User: Which surface of the target does this nanobody cover? The target is a TNase-like domain-containing protein from Abyssogena phaseoliformis symbiont OG214.

Target sequence: MQMRIAGIDTPEIRQKCSKTKFQVIDCGRLSKNYLKQTLQNLPGELLIEPIGIDHYNRVLVRVYKGGVNIGKLMVEVGMAFSYKDTYRKEEELAKEDKSGFWDFYTPPIEPYKWRKKYK

Starting nanobody: QVQLVETGGGLVQPGGSLRLSCAASGFTLDDLYLGWARQVPGKGLEWVSYIAGKRFIRYQDSVKGRFTISRDNAKSTVYLQMNSLKPEDTAVYYCATAYFDEDPDPSRISWGQGTQVTVSS

A model of the two together, with the target as the first chain:
């Protein structure tokens, strides 16, 4: 059963971005690896709270580690987009601060727009 | 090469203060996660405080109001100011950071060696 973190939209696994003018990377892989590292290294209890099923039959979950909301953290550090309004303030602040991939030469585009253009 | 070095630990009386420093080299402190965890005797590792991005600061409830995390990007250093120390704050304190490699590879999290804080009469 696949899971999806509620309230965020991360770059697709093959979605590219330009870290520098001359360095193109997989921003989706970057975000996935950041999430994996964070869950491994942030201390405290892992809590996965199922809250629904999305349109693609993935279980929609909230994820906490040591009481830290991981979806919110992903947006705060510039490794995910807010899904609609859920973390819009955090996204705006991360962009203003140039956190995570917002500091890149060409940040990833919204994954929703990417999916429409490239599938 | 990423390297984290903690300093500032020691023995202090209850109610006292210490300032821990974590100096970083080989990466930019403006990266993903900067923070402090501690290993309390007889308990597991627990987070104490961290900065997400540049401005999202969190504290464990037991230290809120007594501890202050801060950073000095010019010195590549993160600090933990610990005031009103209690015996229960006795622990080895570790600095941790997530950062981008120079390579486009995934982010990593690195830990320092730890510094002992002992709060005792």
């Amino acid at each position: 059963m696949q899971m999806r973190i509620a309230g965020i939209d991360t770059p697709e696994i093959r979605q590219k971005c330009s870290k520098t003018k001359f360095q193109v990377i997989d921003c989706g892989r970057l975000s996935k690896n950041y999430l994996k590292q964070t869950l491994q290294n942030l201390p405290g209890e892992l809590l996965i709270e199922p809250i629904g099923i999305d349109h693609y039959n993935r279980v929609l979950v909230r994820v906490y580690k040591g009481g830290v909301n991981i979806g919110k953290l992903m947006v705060e550090v510039g490794m995910a987009f807010s899904y609609k309004d859920t973390y819009r303030k955090e996204e705006e602040l991360a962009k203003e601060d140039k956190s995570g991939f917002w500091d890149f030469y060409t940040p990833p585009i919204e994954p929703y727009k990417w999916r429409k253009k490239y599938k | 090469q990423v390297q984290l070095v903690e300093t500032g630990g020691g023995l202090v009386q209850p109610g006292g203060s210490l300032r821990l420093s974590c100096a970083a080299s080989g990466f930019t402190l403006d990266d993903l996660y900067l923070g402090w965890a501690r290993q309390v005797p007889g308990k597991g590792l627990e987070w104490v405080s961290y900065i997400a991005g540049k401005r999202f600061i969190r504290y464990q409830d037991s230290v809120k109001g007594r501890f202050t995390i801060s950073r000095d990007n010019a010195k590549s250093t993160v600090y933990l100011q610990m005031n009103s120390l209690k015996p229960e704050d006795t622990a080895v304190y570790y600095c941790a950071t997530a950062y981008f490699d120079e390579d486009p590879d995934p982010s990593r999290i690195s830990w320092g060696q730890g510094t002992q804080v002992t709060v005792s009469s």

Model: It covers a mostly helical surface, where the target's L30, Y34, L42, P43, V68 and M79 offer nonpolar contact and its E76, E90, E96 and D97 form an acidic patch around L93. Numbering runs sequentially along each chain, with no antibody scheme. All structures and binding effects here are computed estimates that experiments would have to confirm.

User: Is binding gained or reduced with R55S?

Model: Reduced, and the predicted loss is large. In the binder's CDR2, R55 rests on target L93 and forms salt bridges with E96 and D97. Serine has neither the reach nor the charge for this, which probably explains why the variant has no reliable pose.

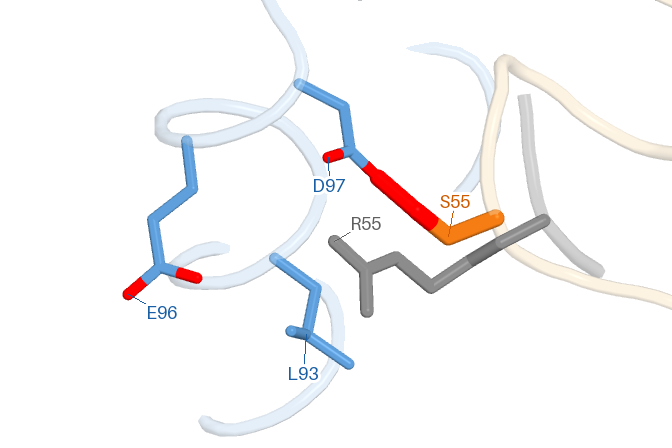
R55S beside target L93, E96 and D97, with the old side chain gray, the new one orange and target residues blue. Here and below, any dashes link polar atoms that lie close in one sampled model; the text follows the consensus of the predictions, so the two can differ.

User: Should I prioritize F56I/F100A/D103P when choosing which binders to make?

Model: There's no particular reason to; predicted binding is about unchanged, so the starting design stays. In a shifted pose, binder I56 keeps target E76 but loses E90 and L93, while A100 in CDR3 retains L30 and M79 and adds Y34. Binder P103 gives up faint contacts with target K19 and Q23. At target N41, a hydrogen bond from binder S110 replaces packing by I109, so gains may offset losses.

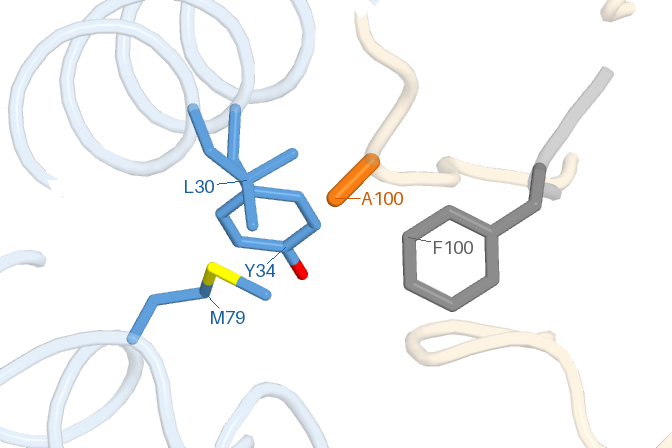
F100A near target L30, Y34 and M79, with the old binder laid onto the new pose.

User: Describe how the Y50V variant binds compared with the running best.

Model: It's predicted to bind far more weakly. Y50 in the binder's CDR2 lies against target V68, and with valine no convincing complex emerges. Valine is nonpolar but short, suggesting that this position needs the ring's reach.

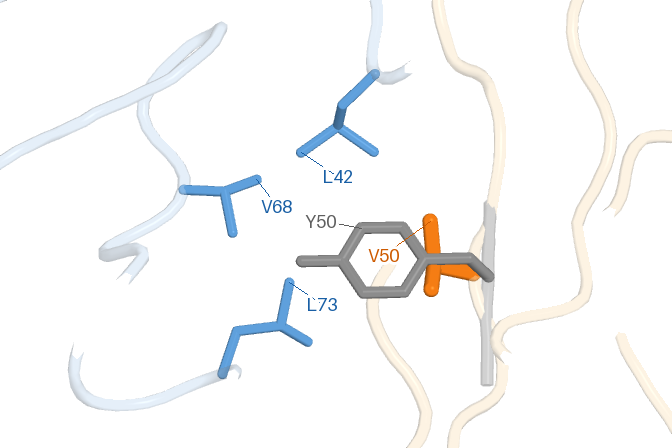
Y50V laid onto the earlier pose, near target L42, V68 and L73.

User: Would G53N/F100S/P106M hurt how this binder sticks to the target?

Model: Yes, it's predicted to hurt. Beforehand, binder G53 grazes target E76, V77 and S99, F100 meets L30 and M79, and P106 touches N33. The variant's placement is uncertain. Crowding at 53 or a polar serine facing nonpolar residues could contribute, but neither is isolated.

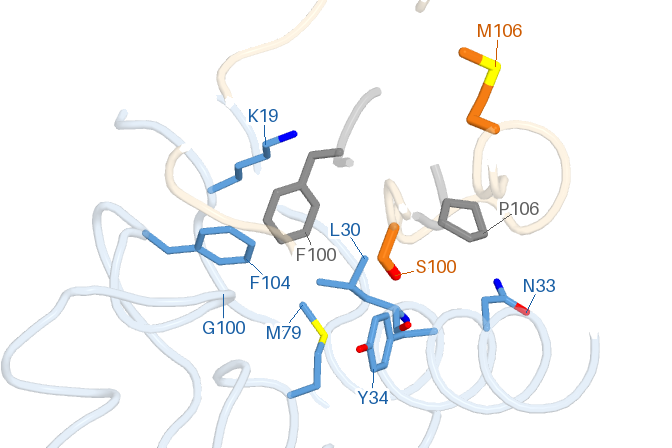
F100S and P106M on the earlier pose, with target residues including L30, N33, Y34 and M79.

User: What's the likely effect of L32I/Y50E/A98F?

Model: Likely a large loss in predicted binding, with no dependable pose. In the running best, binder L32 sits against target Y34, which A98 just brushes. Y50E puts a charge where a ring covers target V68, a plausible cost, though the two mutations near Y34 may also matter.

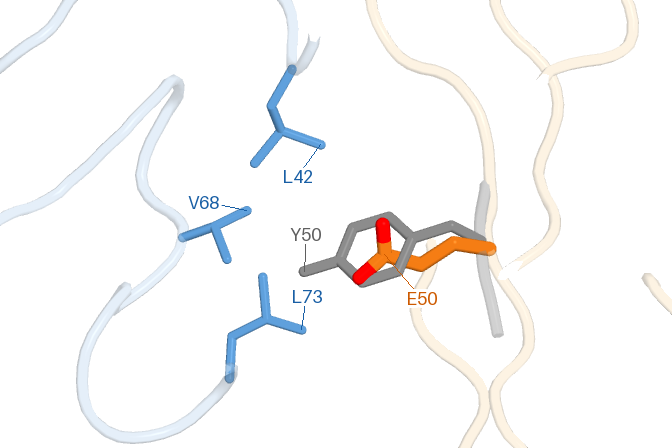
Y50E laid onto the earlier pose, beside target L42, V68 and L73.

User: Is binding gained or reduced with L32F/F56Y/D103E?

Model: Reduced, by prediction. Binder L32 contacts target Y34, F56 lies across E76, E90 and L93, and D103 skims K19 and Q23. Every replacement is larger and might fit less well, but the variant can't be placed firmly enough to tell.

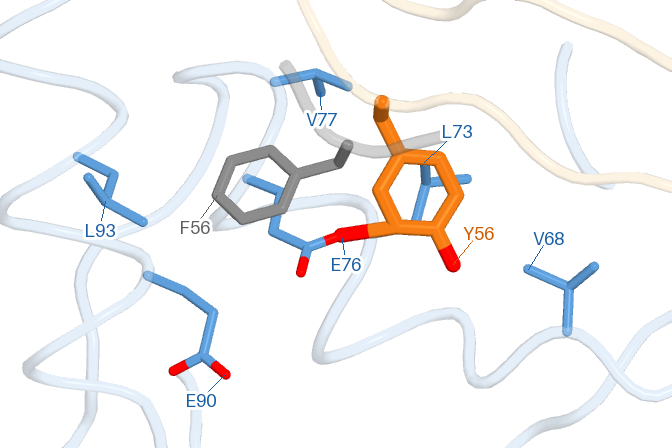
F56Y among target residues including E76, E90 and L93.

User: Should I prioritize Y33L?

Model: Yes; predicted binding rises, and this becomes the running best. In the binder's CDR1, Y33 leans on target L42, whereas leucine only lightly touches Y34, L42 and L73. A smaller nonpolar side chain may suit these neighbors, though the contacts alone don't explain the gain.

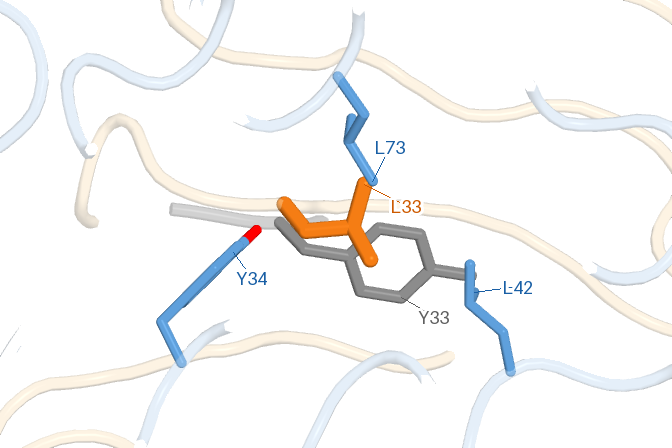
Y33L beside target Y34, L42 and L73.

User: How does K54R/R55K/I109L bind compared with the running best?

Model: Much more weakly, according to the prediction, and without a settled pose. Binder K54 touches target D97 and hydrogen-bonds to its backbone, R55 meets L93 and pairs with D97, and I109 rests on Q37 and N41. The mutations preserve charge and nonpolar character, so side-chain geometry seems to matter at one or more of these sites.

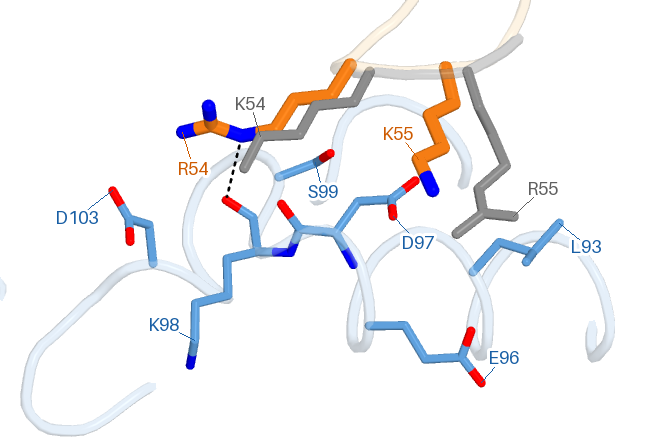
K54R and R55K with target residues including L93, E96 and D97.

User: Would L34I/D101S/P106L hurt binding?

Model: No, it's expected to help, and all three join Y33L in the running best. Binder S101 gains a backbone hydrogen bond to target N33, where D101 has no steady contact. Binder position 34 stays off the interface, and 106 loses its light touch on N33. As the pose shifts, binder F100 moves from target L30 and M79 to Y34 and Q37, and binder E102 reaches I25. This resettling of CDR3 may underlie the gain, with no single mutation earning the credit.

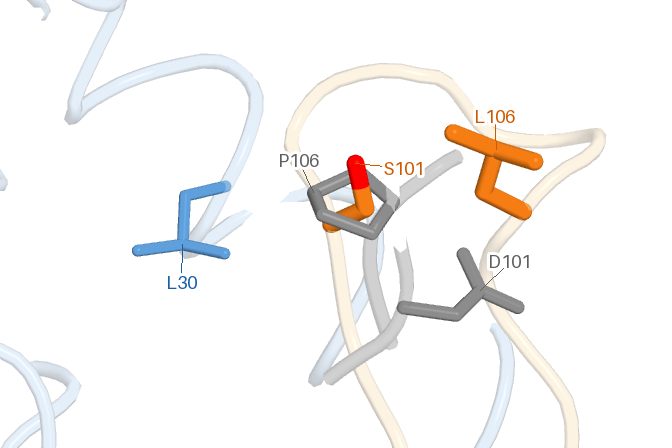
D101S and P106L with target L30, the old binder laid onto the new pose.

User: What's the likely effect of F100L?

Model: Likely no real change in computed binding, so F100 stays. The binder's ring lies against target Y34 and Q37, while leucine settles on L30. This patch appears to accept more than one nonpolar shape.

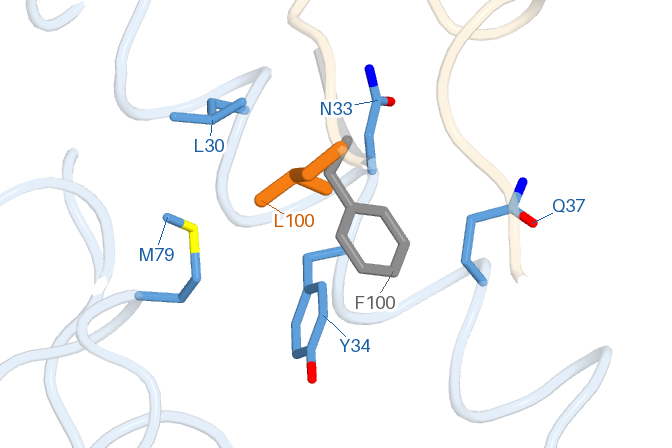
F100L among target L30, N33, Y34, Q37 and M79.

User: Is binding gained or reduced with F100E?

Model: Sharply reduced, the prediction says. Glutamate touches target Y34 and Q37 just as phenylalanine does, so lost partners aren't the explanation. Since leucine is tolerated here, as is alanine in combination, the likely cost is partly burying a charge against a largely nonpolar surface.

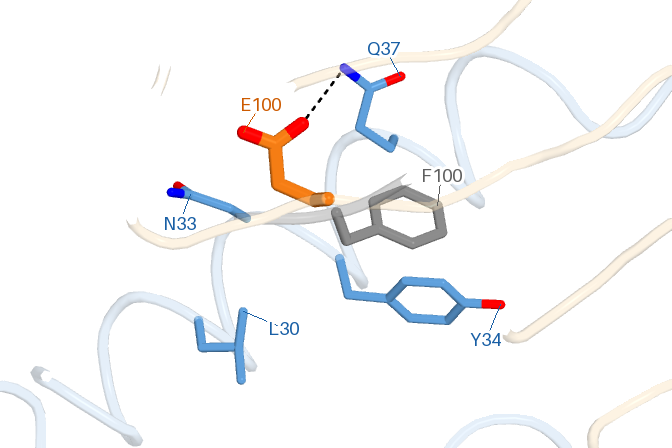
F100E beside target L30, N33, Y34 and Q37.

User: Should I prioritize Y50Q/K54R/Y99W?

Model: No, deprioritize it; modelled binding falls. Binder Q50 only grazes target V68 and L73, where tyrosine packs against V68. Binder R54 keeps lysine's contacts with target D97, and position 99 has no steady partner either way. A like-charge approach between binder R58 and target K72 also disappears. Thinner packing at 50 is the likeliest cause, though this trial doesn't isolate it.

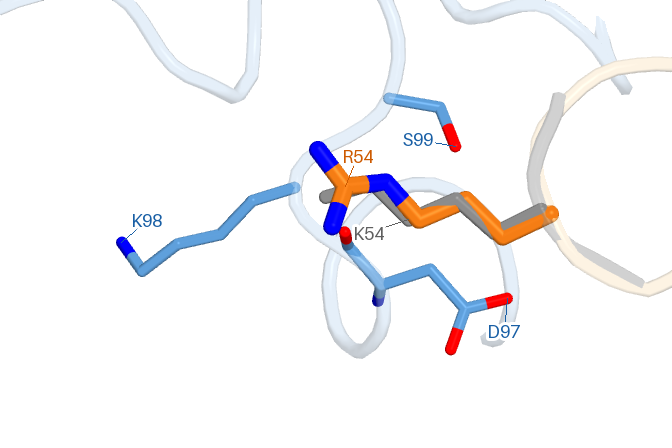
K54R beside target D97, K98 and S99.

User: Describe how the D103T variant binds compared with the running best.

Model: It's predicted to bind about equally well, and isn't carried forward. Binder D103 barely reaches target N33, and threonine makes no lasting contact. Binder F100 also loses target Q37, so neither contact seems essential.

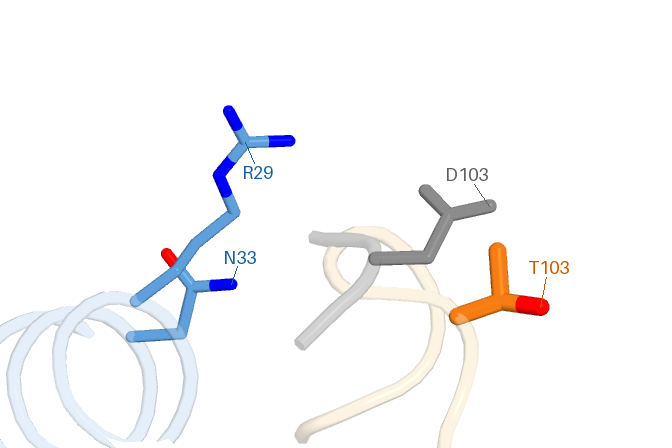
D103T near target R29 and N33.

User: Would G53Y hurt how the binder sticks?

Model: Yes, it's predicted to hurt badly. G53 in the binder's CDR2 sits just within reach of target E76, V77 and S99, and tyrosine leaves no credible pose. There may be no room for a ring, or the loop may need a backbone shape that glycine allows.

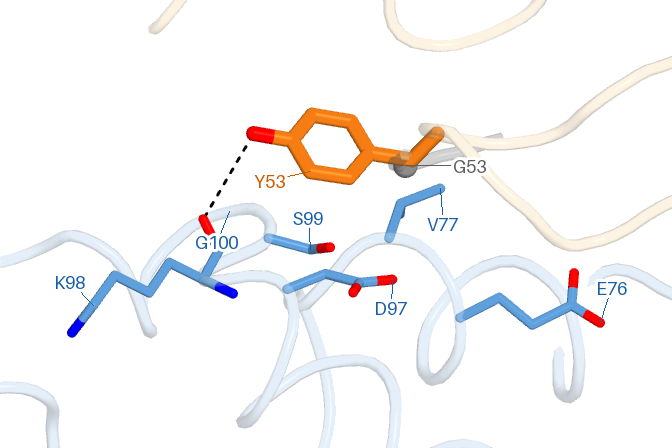
G53Y with target residues including E76, V77 and S99.

User: What's the likely effect of Y50L/K54S/R55E?

Model: A large predicted loss, with no trustworthy pose. The binder gives up the ring on target V68, the lysine bonded to D97's backbone and the arginine paired with E96 and D97. Glutamate at 55 would probably repel those acids, though all three mutations could contribute.

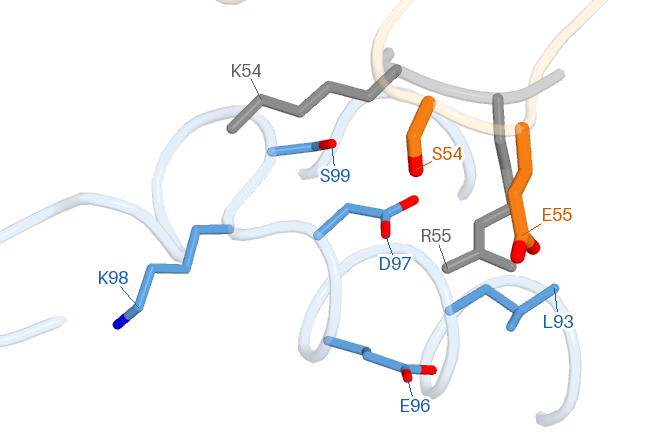
R55E and K54S on the earlier pose, with target residues including L93, E96 and D97.

User: Is binding gained or reduced with A52L/R55N/E102I?

Model: Greatly reduced in the prediction, and the pose is unresolved. Binder A52 brushes target L73, E76 and V77, where leucine might crowd. Binder E102 touches target I25 and hydrogen-bonds with N33 and the backbone of D26, despite D26's like charge. Neutral asparagine can't supply R55's salt bridges, which could be enough, judging by R55S.

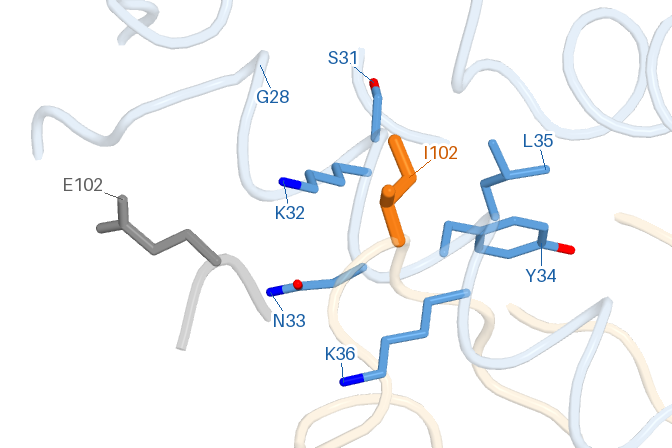
E102I on the earlier pose, with target residues including K32, N33 and Y34.

User: Should I prioritize F56Y/F100L/S101R?

Model: No; predicted binding falls steeply, and no clear pose remains. In the running best, binder F56 covers target E76, E90 and L93, F100 meets Y34 and Q37, and S101's backbone bonds to N33. F100L alone is neutral, so suspicion falls on the added hydroxyl at 56, the bulky arginine at 101, or the combination.

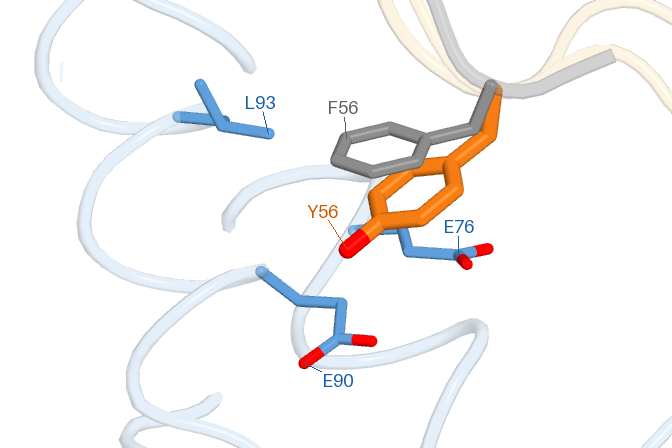
F56Y laid onto the earlier pose, beside target E76, E90 and L93.

User: Describe how L29S/Y99E/D105S binds compared with the running best.

Model: It's predicted to bind more tightly, and becomes the running best. In the binder's CDR1, S29 just reaches the target's D103, where L29 has no steady contact. Binder positions 99 and 105 in CDR3 have none before or after, so direct contacts don't account for the gain.

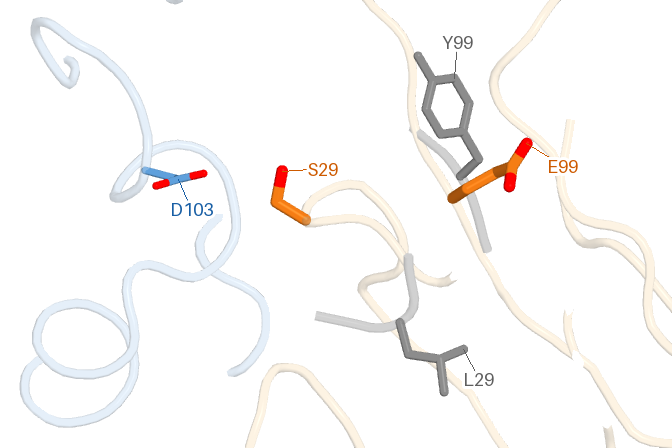
L29S and Y99E with target D103, the old binder laid onto the new pose.

User: Which design is best overall?

Model: The one carrying L29S/Y33L/L34I/Y99E/D101S/D105S/P106L. It's predicted to bind far better than the start, with moderate confidence in the modelled interface.

Final sequence: QVQLVETGGGLVQPGGSLRLSCAASGFTSDDLLIGWARQVPGKGLEWVSYIAGKRFIRYQDSVKGRFTISRDNAKSTVYLQMNSLKPEDTAVYYCATAEFSEDPSLSRISWGQGTQVTVSS

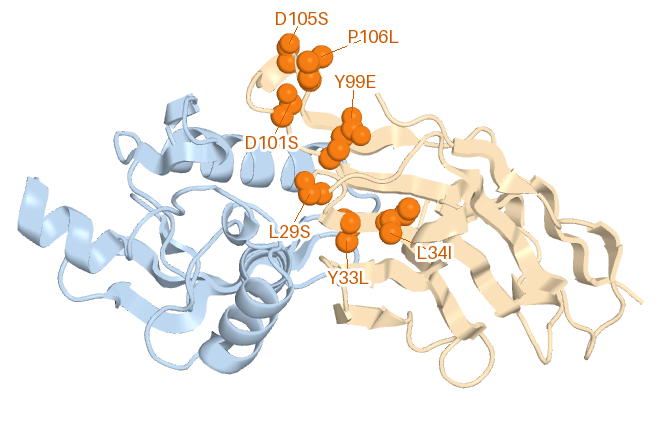
The whole final complex, with the target pale blue, the binder pale orange and side chains that differ from the start as orange spheres.

User: What does this target want from a binder?

Model: The predictions favor an intact CDR2: tyrosine at 50 against target V68, glycine at 53, and arginine at 55 to reach E96 and D97. Single mutations support each of these. The modelled contacts also suggest keeping binder K54 on target D97's backbone, F56 across E76, E90 and L93, and R58 paired with E76.

Elsewhere they mostly favor nonpolar side chains. Binder L32 covers target Y34, V77, M79 and G100, leucine outdoes tyrosine at 33, and phenylalanine or leucine at 100 suits the patch around target L30 and Y34. Binder I109 meets target N41 and L42, while framework L45, W47 and W111 gather around target P43. Mutations at the fringe of CDR1 and CDR3 are favored too, though only as groups.

The predictions argue against shortening the side chain at 50, adding bulk at 53, replacing the arginine at 55 or putting a negative charge at 100.